A methionine at the very start of the target chain lay within the binding site, alongside residues from nearby helices, strands and loops. The target was dihydrofolate reductase from Phycisphaerae, and the binder was a 115-residue nanobody. All structures and binding outcomes here were computed rather than measured.

Target sequence: MRISLIVAAAENHVIGRDGDLPWHLPADLRYFKNTTMGHPVIMGRRTWESFDGGLPGRRCIVLSRNPQLELEGAATAGSLEEAIQMAGEAEELFIAGGGEIYRIAMEQELADRILLTRIHATVEGDATFSPLDPQVWRCDSRDRRDADDRNEYACSFESWLRS

Starting nanobody: EVQLVESGGGLVQTGDSLRLSCAASGSTGSFSNMAWFRQAPGKQRELVARVFRAGLTIYADFAKVRFTISRDTAKQTVYLQMSSLRPEDTAVYYCAVNFGAEEYWGQGTQVTVSS

Structure prediction before any mutation:
């Protein structure tokens, strides 16, 4: 099973501000939805709540310390270990934030691949995703997308593999 | 190329223990995760246990009490210690490892548990 982190970060490594994204990028949201389609996705409760209308077509597993939590359209797990077990024999498993979940996944060296949307801006925020160590990670591909009237910033869709 | 060699399978009796080994070769890097799977006749392949690079372990419910996965990074080897074996544990046991974006599988080792 391949484990992929999927994350969007600004040039100054910010991923969030006050529990929200500090940008408006429908192209990145579309990239996320298309990339994760048909695969299990692990995320935090705040990240789950940020998706209007849920994420149909994929098994969402939401991490929560509340054992009584029931979510329409998502399963719940009490730990990252439990969530990975619930993913079963999936060919690919995605881990989608927030910052605490990314930190645990990186500390435990879970990921085989990091799909990083690099937003070509410096933005204010209170959550970050640490820069990738080039001794550990190698950029395998990078596809730039310019800003437009619907997408506030230019960004690059990057794929990073462990060296 | 990455090559996996499983060993330690065989015919045993109910209540016995076995230790499976899987030696990985053909890579200069460390593997991100290493796992054991099993497939009984007429059944789907199922995860038994997984161990990650930093030591996190994942077990299937049937394995949590009786089986232990471990790895030896210096030998690039993953182990499955199986205790209190039952006839329902009879299966081909497969080693799987991840290196880069690719997943590699061993040929499997037969475990047969008689009454």
């Amino acid at each position: 099973m391949r484990i992929s982190l999927i994350v969007a970060a600004a040039e100054n490594h910010v991923i969030g501000r006050d529990g929200d994204l500090p940008w408006h990028l429908p192209a990145d949201l579309r990239y996320f939805k298309n990339t994760t389609m048909g695969h299990p996705v692990i995320m935090g409760r705040r990240t789950w709540e940020s998706f209007d209308g849920g994420l149909p077509g994929r098994r969402c597993i939401v991490l929560s310390r509340n054992p009584q939590l029931e979510l329409e359209g998502a399963a719940t797990a009490g730990s990252l270990e439990e969530a990975i077990q619930m993913a079963g024999e999936a060919e690919e498993l995605f881990i989608a934030g927030g910052g605490e979940i990314y930190r645990i996944a990186m500390e435990q060296e879970l990921a085989d691949r990091i799909l990083l949307t690099r937003i070509h801006a410096t933005v204010e925020g209170d959550a970050t995703f640490s820069p990738l160590d080039p001794q550990v990670w190698r950029c395998d591909s990078r596809d730039r997308r310019d800003a437009d009237d619907r997408n506030e910033y230019a960004c690059s869709f990057e794929s990073w593999l462990r060296s | 190329e990455v090559q996996l060699v499983e060993s330690g399978g065989g015919l045993v009796q109910t209540g016995d223990s076995l230790r499976l080994s899987c030696a990985a070769s053909g890579s200069t890097g460390s593997f991100s995760n290493m796992a054991w799977f099993r497939q009984a006749p007429g059944k789907q392949r199922e995860l038994v246990a997984r161990v990650f690079r930093a030591g996190l372990t994942i077990y299937a419910d049937f394995a949590k009490v009786r089986f232990t996965i471990s790895r030896d990074t210096a030998k690039q080897t993953v182990y499955l210690q199986m205790s209190s074996l039952r006839p329902e544990d009879t299966a081909v046991y497969y080693c799987a490892v991840n290196f880069g974006a690719e997943e590699y599988w061993g040929q499997g080792t037969q475990v047969t548990v008689s009454s």

Residues are numbered sequentially along each chain, without an antibody numbering scheme. Each mutant was made from, and compared with, the parent sequence, meaning the best design up to that point.

## Mutant 1: Y59F

Y59F appeared to have no effect on predicted binding. Binder Y59, in CDR2, hydrogen-bonded to target Q85 through its backbone, and phenylalanine did the same. The bond did not involve the tyrosine hydroxyl, which probably explains why removing it mattered so little. The parent sequence was kept.

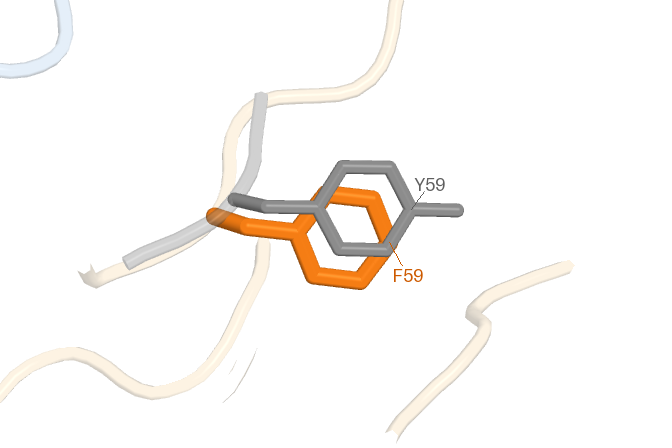
Y59F is shown with the old side chain gray and the new one orange, and no target residue, blue in these close-ups, is near enough to be drawn. Throughout, dashed lines are the polar contacts of just the one model drawn; only those that persist from model to model count as bonds in the text.

## Mutant 2: S32M

The takeaway for S32M was that predicted binding held steady. In CDR1, the serine's hydrogen bond to target D112 gave way to methionine packing against target E109 and R162. Elsewhere, binder R53 stopped packing against R162, and binder D61 lost its hydrogen bond to target Q85. Gains and losses may have cancelled, and serine stayed.

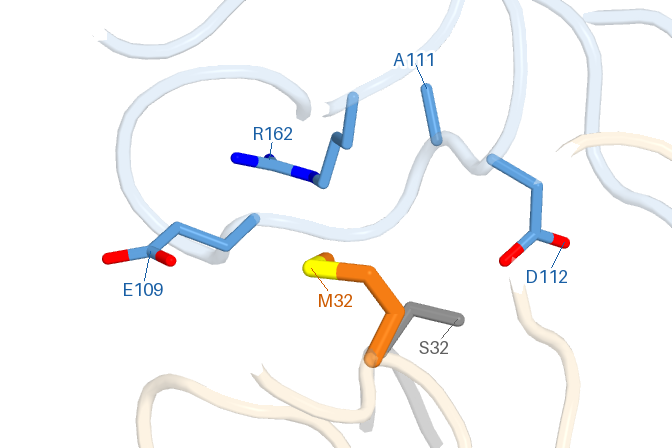
S32M is shown with target E109, A111, D112 and R162.

## Mutant 3: T57A

Per the model, T57A moved binding neither up nor down. This CDR2 threonine only grazed target E81, and alanine had no consistent contact with the target, so there was apparently little to lose. The swap was not carried forward.

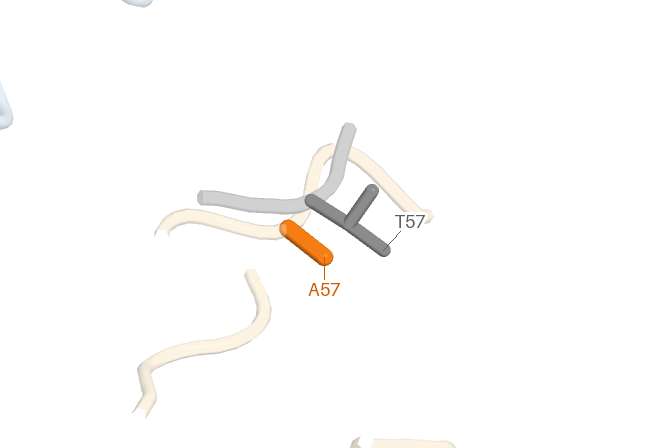
T57A is shown with no target residue near enough to be drawn.

## Mutant 4: F52G

With F52G introduced, the computed verdict for binding was severe impairment. The CDR2 phenylalanine had rested against target I3 and L110, and with glycine the model could not place the nanobody reliably. Removing the ring presumably left these hydrophobic side chains without a partner, and glycine may also have made the loop more flexible. F52 stayed.

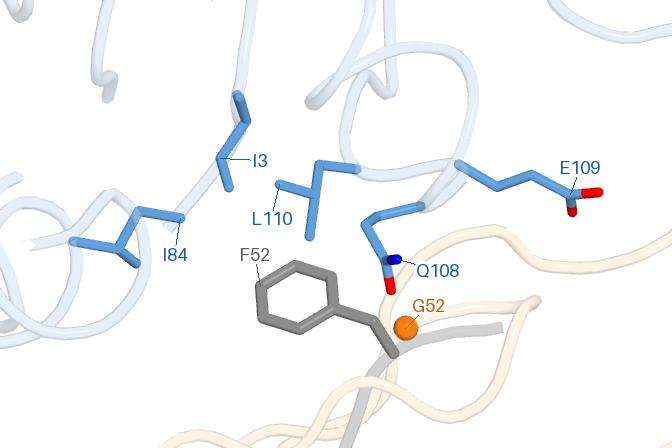
F52G is shown with target I3, I84, Q108, E109 and L110.

## Mutant 5: G100E

The modeled complex suggested that G100E tightened binding. The CDR3 glycine had only brushed target D112 and R162, whereas glutamate formed a salt bridge with target R138. Binder N98 also gained a hydrogen bond to the backbone of target M1, and binder A101 came to lie against target R2.

The benefit plausibly came from pairing a previously unengaged positive charge, helped by the closer fit of the neighboring CDR3 residues. This mutant became the parent sequence.

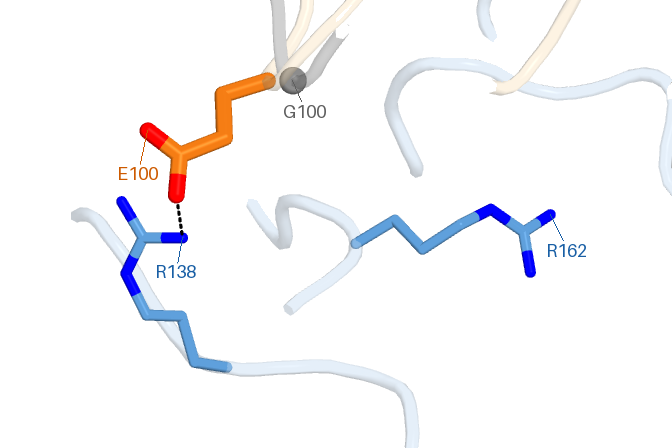
G100E is shown with target R138 and R162.

## Mutant 6: F52W

F52W was likely an improvement, according to the prediction. In this parent sequence, phenylalanine contacted target I3, I84 and L110. Tryptophan kept all of these and reached target M1 as well. Binder L56 also settled against L110, although binder A54 and N98 stopped packing against target E109 and D112, respectively.

The broader ring probably covered the hydrophobic patch more fully. W52 joined E100 in the parent sequence.

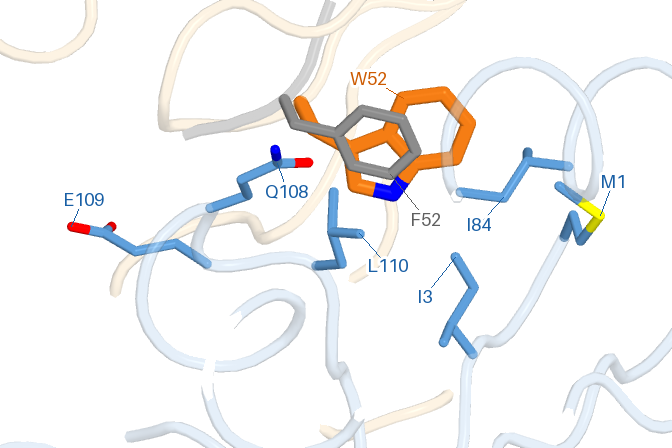
F52W is shown with target M1, I3, I84, Q108, E109 and L110.

## Mutant 7: W52D

W52D appeared to impair predicted binding severely. Where tryptophan had covered target M1, I3, I84 and L110, aspartate yielded no dependable model of the complex. A short, charged side chain offers little nonpolar surface and is costly to take out of water, so it was probably a poor match for this patch. Tryptophan was retained.

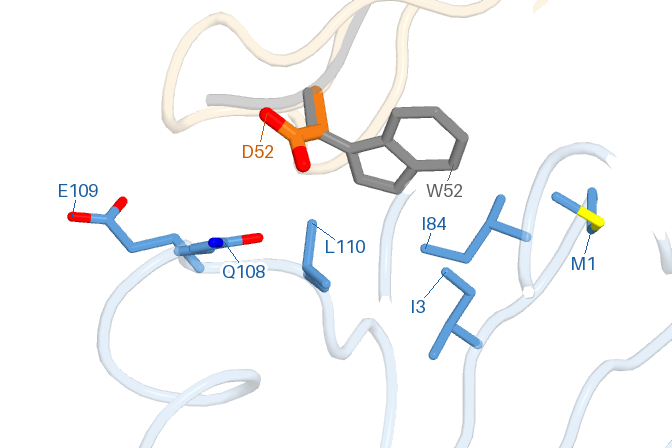
W52D, laid onto the parent sequence's pose, is shown with target M1, I3, I84, Q108, E109 and L110.

## Mutant 8: N33Q

For N33Q, the takeaway was that predicted binding improved. The CDR1 asparagine had hydrogen-bonded to the backbone of target M1. Glutamine, longer by a methylene, kept that bond and added another to target D112. Binder N98 now hydrogen-bonded to and packed against D112 too, and binder A54 returned to target E109, while binder R50 and W52 no longer packed against M1.

The extra reach seemed to let the amide link the target's N-terminus with D112. Q33 was carried forward alongside W52 and E100.

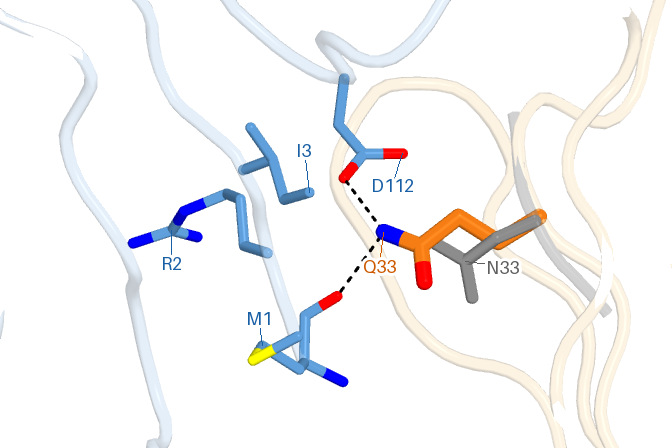
N33Q is shown with target M1, R2, I3 and D112.

## Mutant 9: I58T

Per the model, I58T sent binding sharply downward. The CDR2 isoleucine had leaned on I84, in a target helix, whereas threonine contacted target Q85 instead. Threonine is branched like isoleucine but smaller and polar, and losing the hydrophobic pairing with I84 was the likely cost. The parent sequence stood.

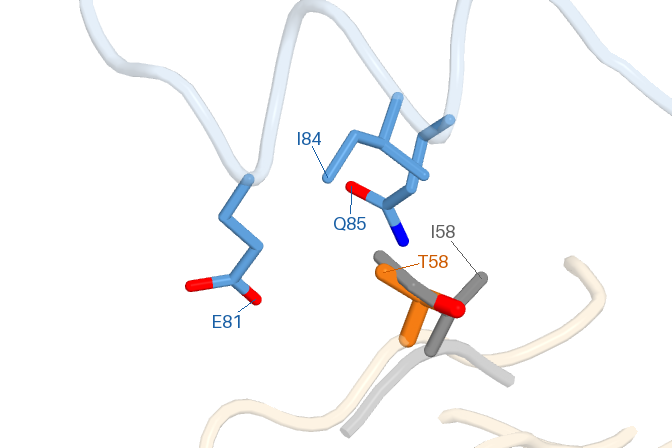
I58T is shown with target E81, I84 and Q85.

## Mutant 10: L56N

Once L56N was introduced, the predicted verdict for binding was impairment. Leucine at this CDR2 position had lain against target E81 and L110. Asparagine left both, packing against and hydrogen-bonding to target Q108. Binder A101 gained a backbone hydrogen bond to target R2 and contact with target R113, while binder R53 lost its packing against target E109.

The new polar contacts apparently did not repay the loss of leucine's nonpolar fit, and the swap was dropped.

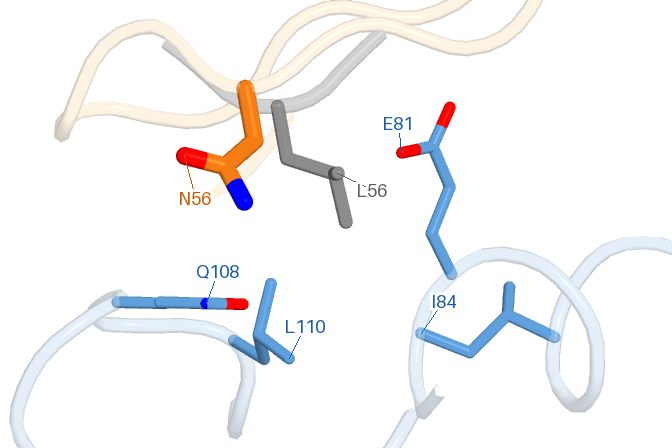
L56N is shown with target E81, I84, Q108 and L110.

## Mutant 11: I58D

The modeled complex suggested that I58D greatly loosened binding. Isoleucine's contact with target I84 was replaced by no trustworthy binding arrangement at all. Aspartate would have brought a negative charge up to a hydrophobic side chain and near target E81, and either could have been unfavorable. I58 stayed.

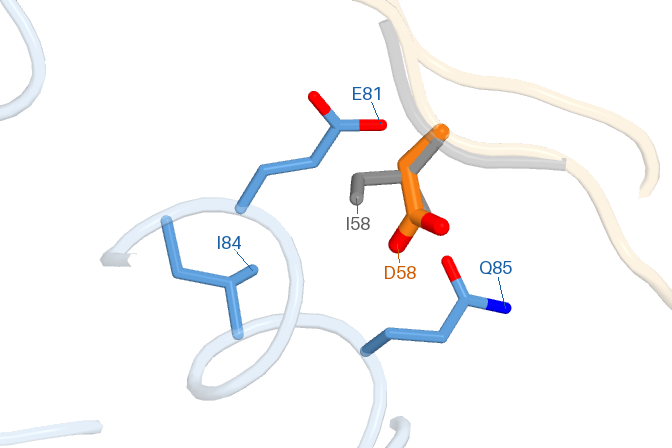
I58D, laid onto the parent sequence's pose, is shown with target E81, I84 and Q85.

## Mutant 12: W52I

W52I was likely a major setback for predicted binding. In this parent sequence, tryptophan packed against target I3, I84 and L110 and hydrogen-bonded to the L110 backbone. Isoleucine retained only the packing against L110, a residue with which binder L56 lost contact. Binder A101's new interactions with target R2 and R113 did not compensate.

Together with the earlier swaps here, this implied that hydrophobicity alone was insufficient and that the position needed the span of an aromatic ring. W52 was kept.

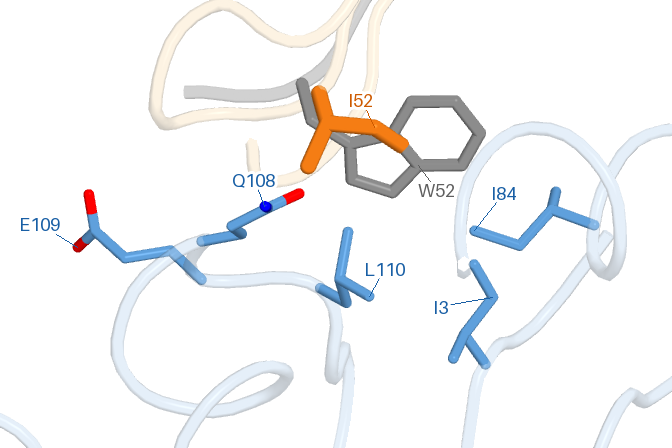
W52I is shown with target I3, I84, Q108, E109 and L110.

## Mutant 13: Y59F

Tried again on the updated parent sequence, Y59F appeared to leave predicted binding unchanged. Both residues made the backbone hydrogen bond to target Q85, so the hydroxyl again seemed dispensable. Tyrosine remained.

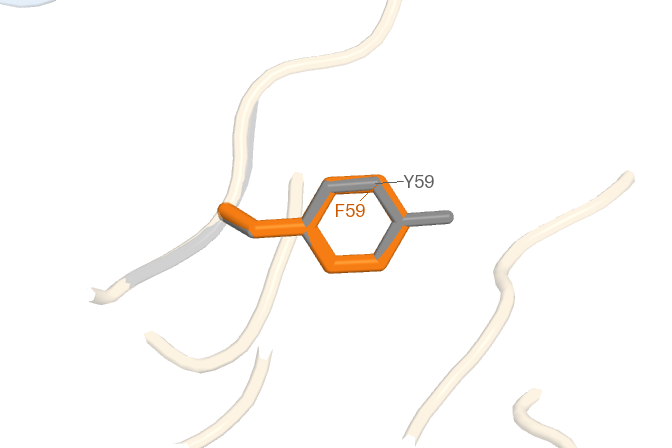
Y59F is shown with no target residue close enough to appear.

## Mutant 14: I58V

The takeaway for I58V was that predicted binding deteriorated. Valine still contacted target I84 and also touched target E81 and Q85, so the contacts alone did not explain the loss. Being a carbon smaller, it may have fitted less snugly against I84. The penalty was milder than with threonine or aspartate, consistent with a preference for a nonpolar side chain of isoleucine's size. The swap was not kept.

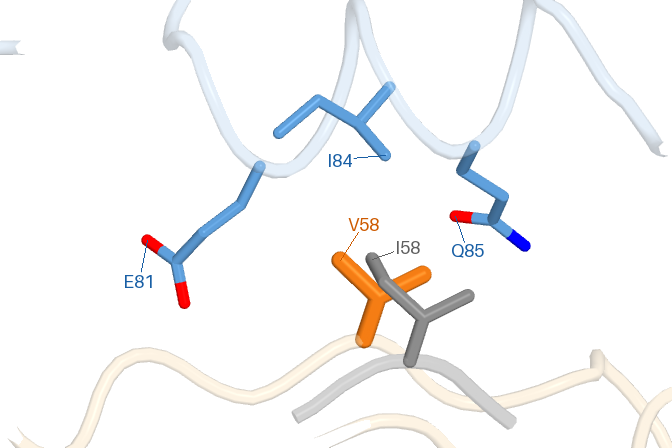
I58V is shown with target E81, I84 and Q85.

## Mutant 15: L56Y

Per the model, L56Y moved binding downward. Tyrosine preserved leucine's contacts with target E81 and L110, reached target Q108 and hydrogen-bonded to the E81 backbone. Binder A101 also gained a backbone hydrogen bond to target R2. However, binder W52 lost its contact with target I84.

The bulkier ring may have disturbed the neighboring tryptophan. As with asparagine, added hydrogen bonds did not seem to make up for poorer hydrophobic packing, and leucine stayed.

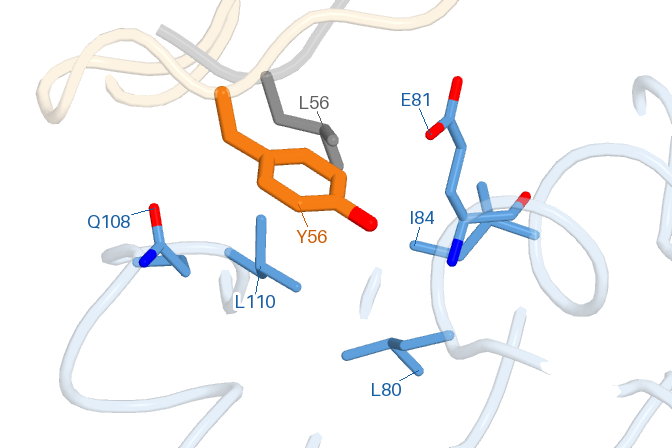
L56Y is shown with target L80, E81, I84, Q108 and L110.

## The final design and what the target wanted

The best design overall was N33Q/F52W/G100E. It was predicted to bind far better than the starting nanobody, and its interface was modeled with confidence.

Final nanobody: EVQLVESGGGLVQTGDSLRLSCAASGSTGSFSQMAWFRQAPGKQRELVARVWRAGLTIYADFAKVRFTISRDTAKQTVYLQMSSLRPEDTAVYYCAVNFEAEEYWGQGTQVTVSS

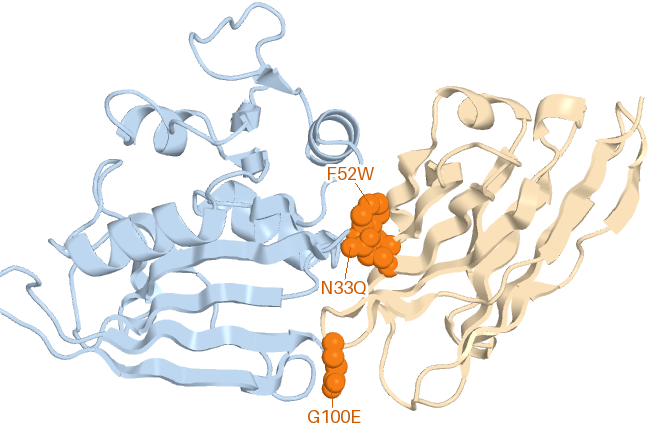
The final complex is shown with the target pale blue, the binder pale orange and the side chains that differ from the start as orange spheres.

Above all, the predictions favored close CDR2 packing over the hydrophobic patch of target I3, I84 and L110. Binder position 52 needed a large aromatic side chain, with tryptophan ahead of phenylalanine. Position 58 did best with isoleucine against I84, and position 56 with leucine against E81 and L110.

Around that patch, the predictions favored polar side chains long enough to reach a partner: glutamine at binder position 33 for the target's M1 backbone and D112, and glutamate at 100 for target R138. Binder positions 32, 57 and 59 tolerated the swaps tried without benefiting. Salt bridges from binder R50 to target E89 and from binder R53 to target E109 were present in the final model, but those positions were never varied.

The changes to avoid, on these predictions, were smaller or charged side chains at 52 and 58, a polar one at 58, and trading leucine's fit at 56 for extra hydrogen bonds or bulk.